Shaping a minibinder for a clostridial DNA-binding protein

The target is a histone family DNA-binding protein from Clostridia: MCAIKREAVNTKEAVALVARRMGCYAKDARELLLEHFPTVITEAVSQGKKVHLAGLGTFYPRRGRKGLRVAFRPARGLIRAVREKADK

The starting binder is a helical minibinder of 94 residues: GLYDTLDRIEELVQLGDLEQALALADAAVDAYPGNKYVQYSLEDVHDAFETAILEVKQELRAAGGTDKALIAEIREFKRDKAHAKRLMVKNANQ

Modelled complex:
């Protein structure tokens, strides 16, 4: 087990950041991010469908020896934006 | 082994290193002919190129539709997607 911990934006902080950007109540952002969005992903991926969100990435079913798994691949724009802001 | 190779292909896809993922999938078809998990990985690589093309097309539109580097990138990804498709057909026939 790795003993090193990374700093993290936890669930409460992420919800607050999204709510601020949208100009909405934290409760609404929480319902979107923690209830409705995961439900859409669960229902689609369990049926073998992918969920492609432009700018974010694609959630997709990955089949392997241990059965169906939920996988995620980031959009190329997200990968690039993260690298550019890290400015190396 | 097979499963280490499949995990590496997936890692490359998730990193956005799609050309390397394709190259490794190509090698996997030769190493494990007709394998169903190799087939699934090829489908994932093909899908990744397909979405990358859509994303570059959006970037091209936002840039005014005439950026030659973005146009060239779309052509390259279309060739890579076609290569992934040929590998899917090849592996399915083994």
């Amino acid at each position: 087990m790795c003993a090193i911990k990374r700093e993290a934006v936890n669930t409460k902080e992420a919800v607050a950041l999204v709510a601020r950007r949208m100009g909405c109540y934290a409760k609404d952002a929480r319902e979107l991010l923690l209830e409705h969005f995961p439900t859409v992903i669960t229902e689609a991926v369990s049926q073998g469908k992918k969920v492609h969100l432009a700018g974010l990435g694609t959630f997709y079913p990955r089949r392997g020896r241990k059965g169906l798994r939920v996988a995620f691949r980031p959009a190329r724009g997200l990968i690039r934006a993260v690298r550019e802001k890290a400015d190396k | 082994g097979l499963y280490d190779t499949l995990d590496r292909i997936e890692e490359l896809v998730q990193l956005g290193d799609l050309e390397q993922a394709l190259a490794l999938a190509d090698a996997a078809v030769d190493a494990y002919p007709g394998n169903k998990y190799v087939q699934y990985s090829l489908e994932d690589v093909h899908d990744a190129f397909e979405t990358a093309i859509l994303e570059v097309k959006q970037e091209l539109r936002a840039a005014g539709g005439t950026d030659k580097a973005l146009i060239a990138e779309i052509r390259e990804f279309k060739r890579d997607k076609a290569h992934a498709k040929r590998l899917m057909v090849k592996n399915a026939n083994q």

The site is rich in positive charge. The target's strands present His52, Tyr60, Arg62 and Arg73, its loops add Lys50 and Arg65, and a helix supplies Arg76 and Arg80. The binder meets them mainly with helices 1 and 3.

All structures and binding outcomes here are computed, not measured in the lab. Each candidate is made from, and compared with, the best design so far: the incumbent.

1. Is changing aspartate 7 to tryptophan, aspartate 47 to glutamate and alanine 48 to glutamate expected to raise or lower affinity? It is expected to lower it greatly, so the starting design stays. Originally, binder Asp7 and Asp47 form salt bridges with target Arg62 and Lys50, and binder Ala48 rests against target Arg73. The candidate has no reliable bound structure, so the cause is unclear.

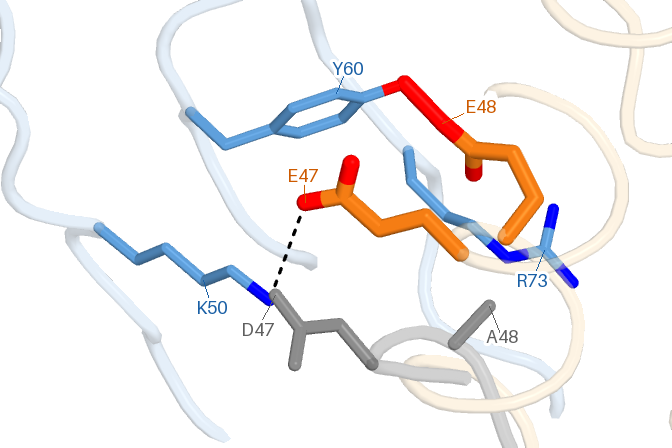
Alanine 48 and aspartate 47 to glutamate, with old side chains gray, new ones orange, and target Lys50, Tyr60 and Arg73 blue. Each close-up shows one of several predicted models, with close polar atoms joined by dashes; only those that persist from model to model count as bonds in the text.

2. What would you expect valine 13 to serine, aspartate 47 to serine, threonine 51 to aspartate and glutamine 58 to glutamate to do to binding? They are predicted to strengthen it, and this becomes the incumbent. Where binder Thr51 only leaned on target His52, Asp51 also forms salt bridges with target Lys50 and Arg73 and a hydrogen bond to Thr58. Binder Ser47 trades a salt bridge for hydrogen bonds to the same two basic residues, and binder Glu50 now pairs with that lysine. Ser13 and Glu58 make little contact with the target. A carboxylate between two positive groups plausibly helps, though no change is tested alone.

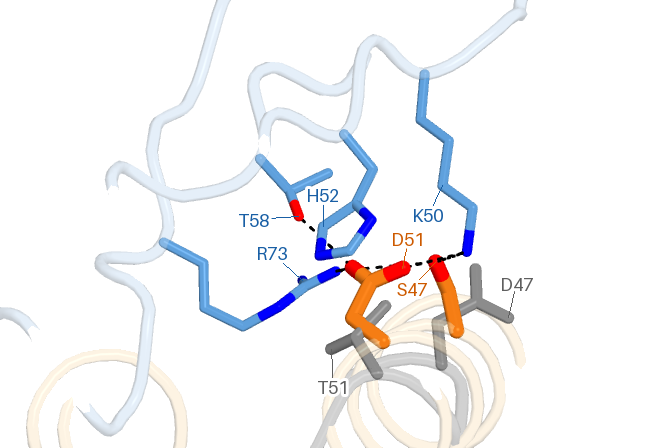
Threonine 51 to aspartate and aspartate 47 to serine, with target Lys50, His52, Thr58 and Arg73.

3. Do aspartate 26 to glutamate and leucine 54 to isoleucine disrupt association with the target? No, predicted association improves, and both are carried forward. Binder position 26, in helix 2, has no lasting target contact either way, and Ile54 sits against target His52 as leucine did. The contacts do not explain the gain.

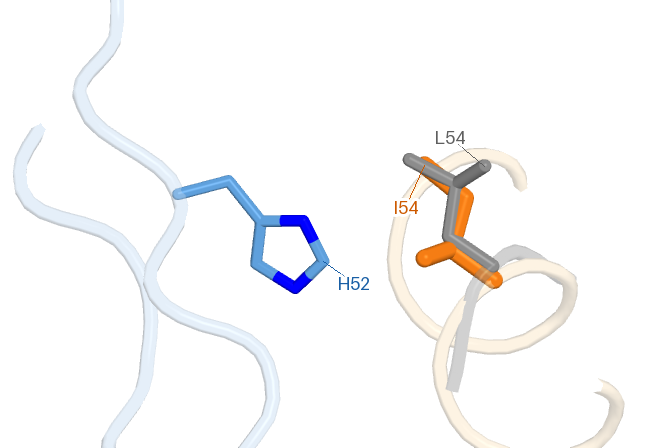
Leucine 54 to isoleucine, beside target His52.

4. Should glutamine 14 to leucine, glutamate 50 to aspartate and aspartate 51 to asparagine enhance or reduce affinity? A large reduction is expected. Binder Leu14 cannot make glutamine's hydrogen bond to the backbone of target Phe72. The binder's shorter Asp50 hardly reaches target Lys50, and its neutral Asn51 loses both salt bridges, suggesting that reach and charge matter here.

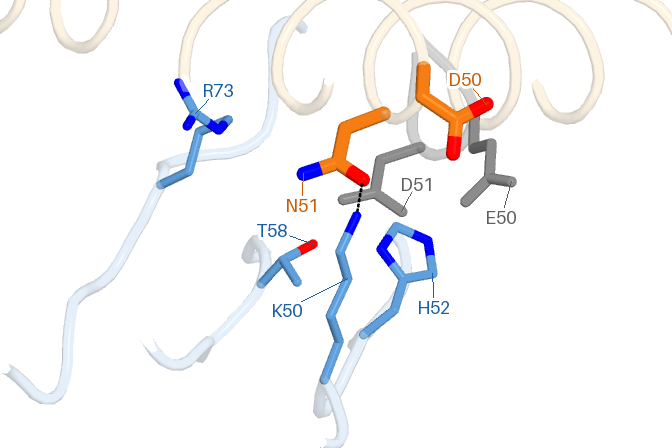
Aspartate 51 to asparagine and glutamate 50 to aspartate, with target Lys50, His52, Thr58 and Arg73.

5. What might leucine 6 to threonine, tyrosine 37 to asparagine, glutamate 59 to tyrosine and glutamate 73 to lysine do to binding? The prediction is much weaker binding. Both binder glutamates lose their salt bridges to target Arg76, and position 59 also loses one to Arg80. Binder Asn37 only brushes target Gly64 and Arg65, where tyrosine lay snugly.

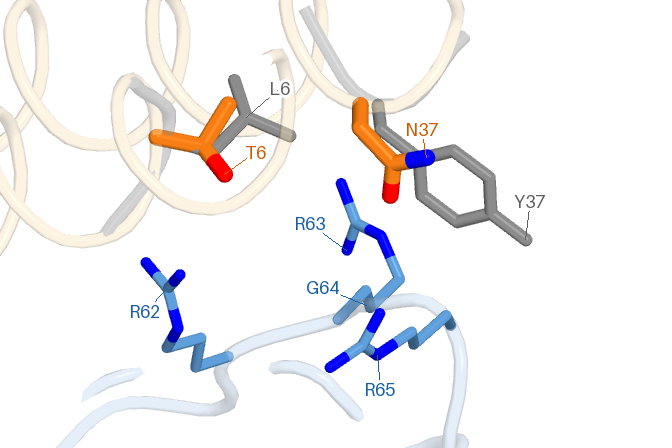
Tyrosine 37 to asparagine and leucine 6 to threonine, with target Arg62 through Arg65.

6. Is association disrupted by tyrosine 3 to aspartate, serine 13 to valine, isoleucine 54 to alanine and phenylalanine 77 to tyrosine? Yes, modelled association suffers badly. Binder Asp3 gains a salt bridge to target Arg65, and Val13 regains contact with target Arg73, but little Ala54 scarcely meets target His52. That lost packing may outweigh the gains.

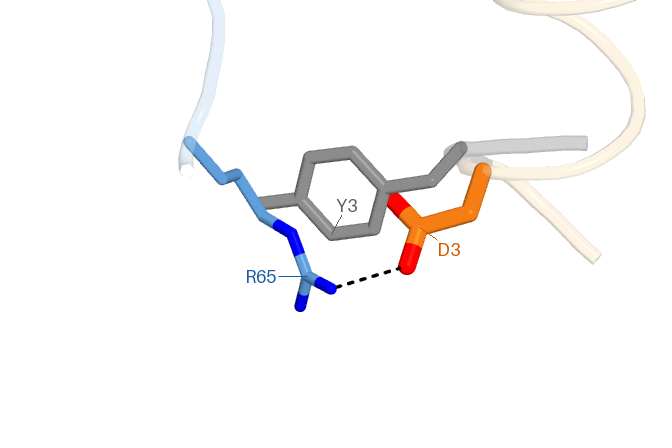
Tyrosine 3 to aspartate, beside target Arg65.

7. Are leucine 15 to glycine and glutamate 76 to arginine expected to raise or lower affinity? They are expected to lower it. Binder position 15 swaps a glancing contact with target Ile79 for a backbone hydrogen bond to target Arg83, while binder position 76 stays off the interface. Binder Asp7 loses its salt bridge to target Arg62, and Glu10 its hydrogen bond to target Tyr60, perhaps because flexible glycine unsettles helix 1.

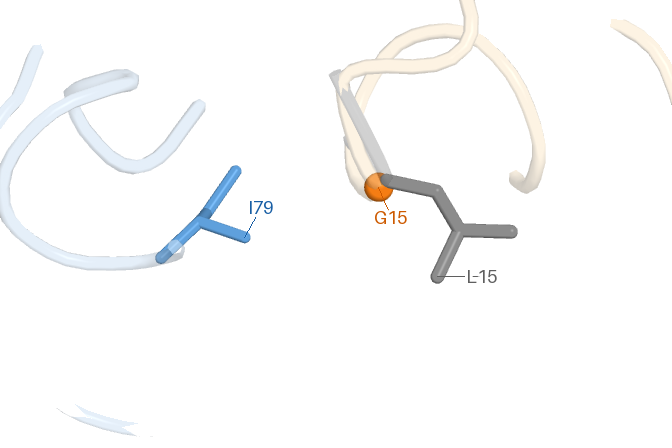
Leucine 15 to glycine, beside target Ile79.

8. How would binding respond to glutamate 10 to alanine, glutamine 14 to glutamate, alanine 52 to phenylalanine and glutamate 59 to aspartate? It is predicted to weaken sharply. Binder Ala10 gives up the bonds to target Tyr60 and Arg62, Glu14 cannot donate a hydrogen bond to target Phe72, and the shorter Asp59 loses both salt bridges. New packing between binder Phe52 and target Arg76 apparently cannot compensate.

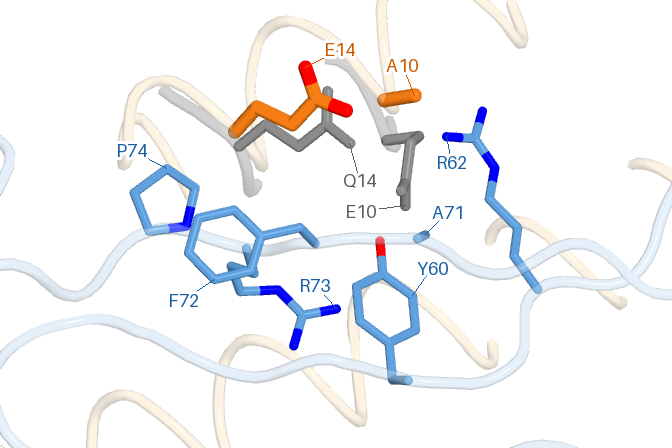
Glutamine 14 to glutamate and glutamate 10 to alanine, with target Tyr60, Arg62 and Phe72.

9. Do leucine 6 to isoleucine, tyrosine 37 to aspartate and aspartate 44 to serine disrupt association? Yes, severely, according to the prediction. Binder Asp37 loses most of tyrosine's contact with target Gly64 and Arg65, and Ser44 only grazes target Tyr60. Binder Glu10 also loses its salt bridge to target Arg62. Even near an arginine, an acid seems no substitute for a broad ring at position 37.

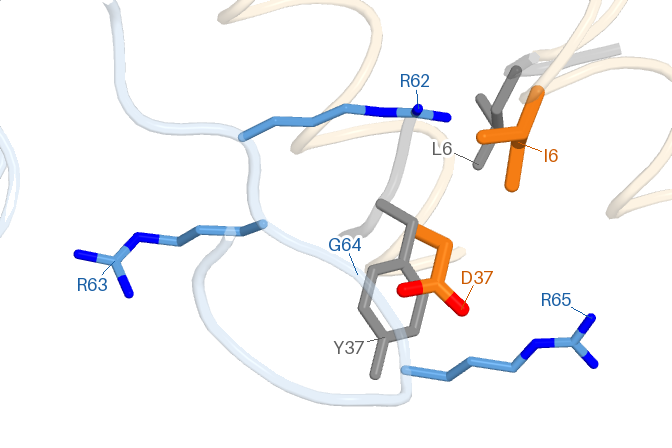
Tyrosine 37 to aspartate and leucine 6 to isoleucine, with target Arg62 through Arg65.

10. Should leucine 15 to glycine with glutamine 39 to methionine enhance or reduce affinity? A steep reduction is expected. Binder Gly15 again bonds to target Arg83, and the same Asp7 and Glu10 bonds vanish from helix 1, adding to the suspicion about glycine. Binder position 39 makes no lasting target contact, so its part is unclear.

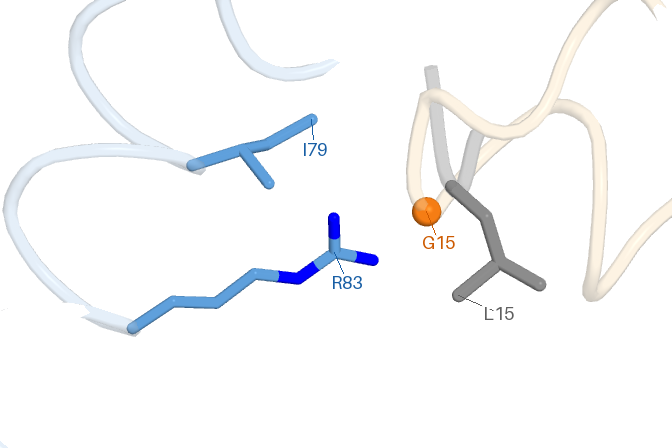
Leucine 15 to glycine, with target Ile79 and Arg83.

11. What would you expect from glutamate 10 to tryptophan, alanine 48 to valine, glutamate 55 to histidine and glutamate 73 to aspartate? Predicted binding is far weaker, with no dependable placement of the binder. The incumbent's Glu55 hydrogen-bonds to target His52 and the backbone of Arg76. Replacing it along with binder Glu10 may loosen both main helices at once.

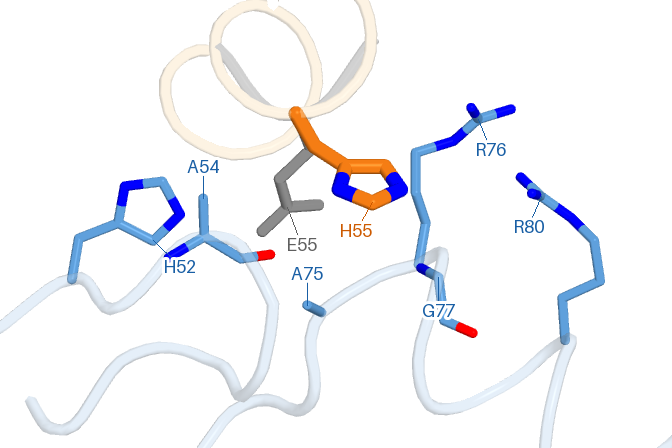
Glutamate 55 to histidine, laid onto the incumbent's pose, with target His52, Ala75 and Arg76.

12. Is association disrupted by aspartate 7 to glutamate, glutamate 10 to tyrosine, serine 47 to lysine and glutamate 55 to arginine? Yes, computed association is far poorer, and no clear complex emerges. Binder Ser47 lay against target Lys50, and Glu55 against target Arg76, so the new positive charges are plausibly repelled. Tyrosine also cannot keep position 10's salt bridge to target Arg62.

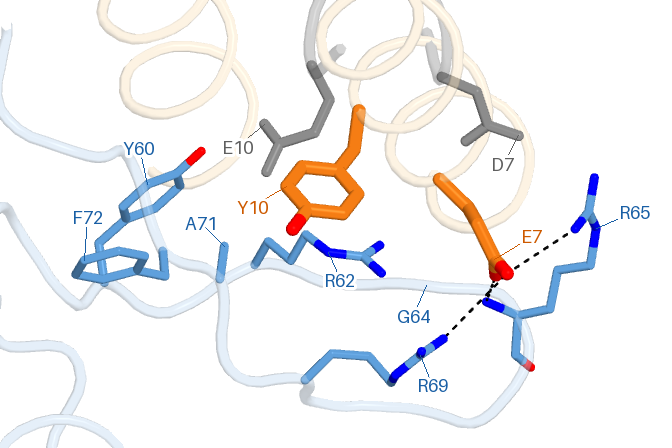
Glutamate 10 to tyrosine and aspartate 7 to glutamate, with target Tyr60, Arg62 and Arg69.

13. Are glycine 16 to alanine, serine 47 to glutamate, alanine 48 to histidine and valine 56 to phenylalanine expected to raise or lower affinity? They are expected to lower it greatly. Binder Ala48 and Val56 fitted against target Arg73 and Arg76, and larger replacements may crowd them, though the new structure is too uncertain to tell.

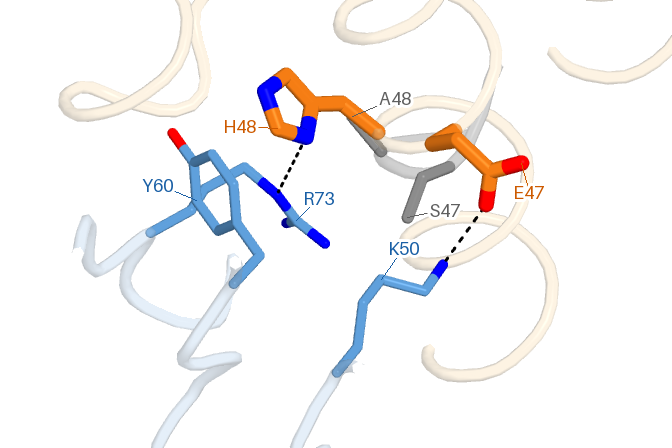
Alanine 48 to histidine and serine 47 to glutamate, with target Lys50, Tyr60 and Arg73.

14. What might leucine 6 to valine, glutamate 10 to glutamine, glutamate 55 to methionine and glutamate 59 to alanine do to binding? They are predicted to weaken it drastically, leaving no convincing complex. The binder sheds three acids that engaged target Arg62, His52, Arg76 and Arg80, probably a heavy price on so positive a surface.

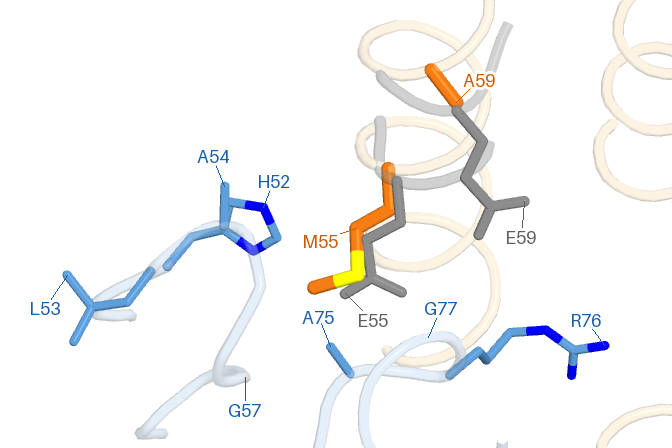
Glutamate 55 to methionine and glutamate 59 to alanine, with target His52, Ala75 and Arg76.

15. Do tyrosine 3 to arginine, aspartate 44 to tyrosine, glutamate 55 to aspartate and glutamate 59 to threonine disrupt association? Yes, modelled association drops steeply, and the binder's placement is uncertain. Binder Arg3 may repel target Arg65, Tyr44 may crowd target Tyr60, and neutral Thr59 cannot form salt bridges with target Arg76 and Arg80.

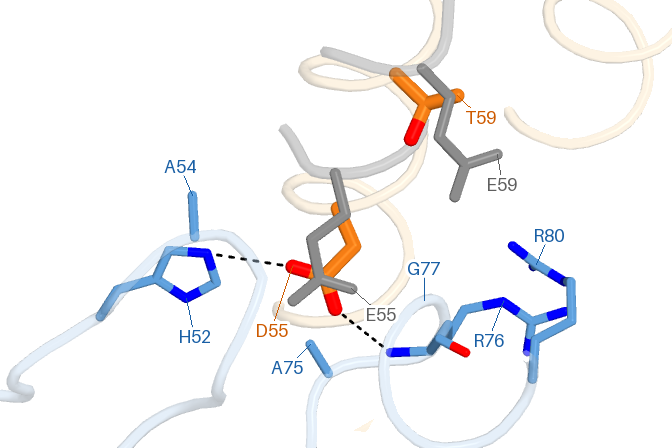
Glutamate 55 to aspartate and glutamate 59 to threonine, with target His52, Arg76 and Arg80.

16. Should glutamate 10 to glutamine and tyrosine 37 to threonine enhance or reduce affinity? A large reduction is expected. Binder Gln10 hydrogen-bonds to target Arg62 but loses the salt bridge and the contacts with target Tyr60. Binder Thr37 still lies against target Arg65, though no longer Gly64, and binder Asp7 loses its salt bridge. The missing charge, the missing ring or both could be responsible.

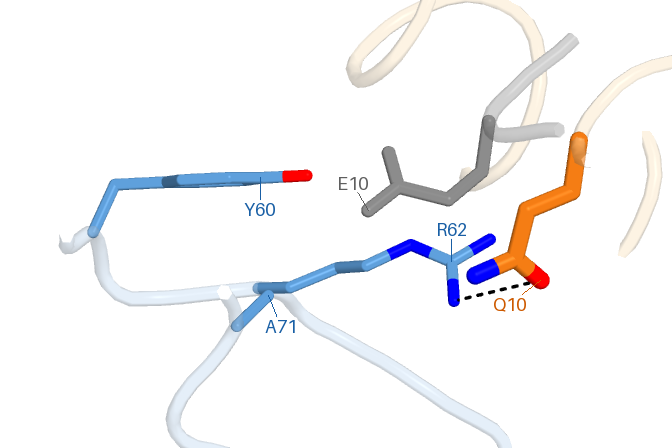
Glutamate 10 to glutamine, with target Tyr60, Arg62 and Ala71.

17. How would binding respond to aspartate 44 to asparagine, glutamate 55 to aspartate and phenylalanine 77 to tyrosine? It is predicted to strengthen, and all three are kept. Binder Asp55 retains the hydrogen bond to target His52 and switches its backbone partner from target Arg76 to Gly55. Binder Asn44 still rests on target Tyr60, which gains a hydrogen bond from binder Gln14, while binder Tyr77 stays marginal. Asp55 and Tyr77 each appeared in a losing candidate, so the accompanying changes seem to matter.

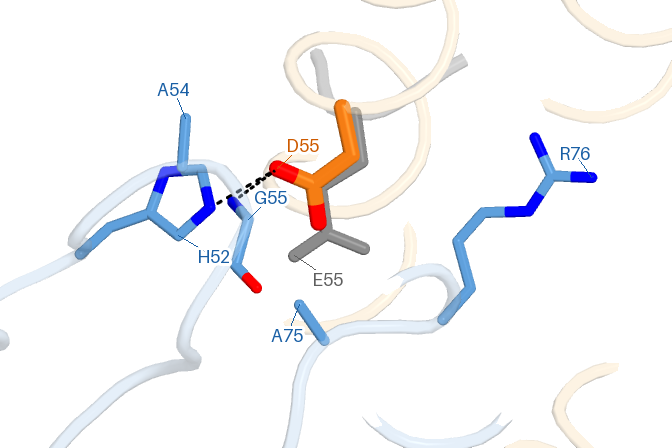
Glutamate 55 to aspartate, with target His52, Gly55 and Arg76.

The best design combines candidates 2, 3 and 17, and is predicted to bind far better than the start: GLYDTLDRIEELSQLGDLEQALALAEAAVDAYPGNKYVQYSLENVHSAFEDAIIDVKEELRAAGGTDKALIAEIREYKRDKAHAKRLMVKNANQ

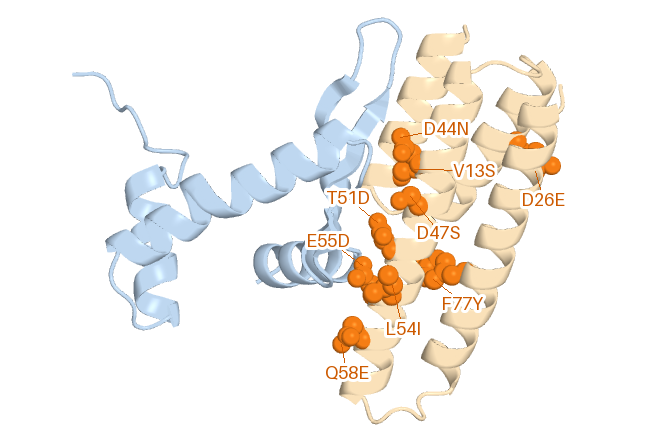
The final complex, with the target pale blue, the binder pale orange, and side chains that differ from the start as orange spheres.

The predictions favor acids placed precisely against the target's positive charges, although changes always came in groups, so individual roles are inferred. Binder Asp7 and Glu10 face target Arg62, Glu50 and Asp51 share target Lys50, and Glu59 and Glu73 share target Arg76. Binder Asp51 also reaches target Arg73, and Glu59 target Arg80. Length appears to matter: glutamate is favored at binder positions 50 and 59, while either acid serves at 55.

Around these, the predictions favor a hydrogen-bond donor at binder position 14, tyrosine at 37 against the target's loop, small residues at 47 and 48, aspartate or asparagine at 44 beside target Tyr60, and a branched hydrophobic side chain at 54 on target His52. They disfavor replacing binder Glu10 or Glu59, putting glycine at position 15, and bringing bulk or positive charge into the close-fitting parts of this basic surface.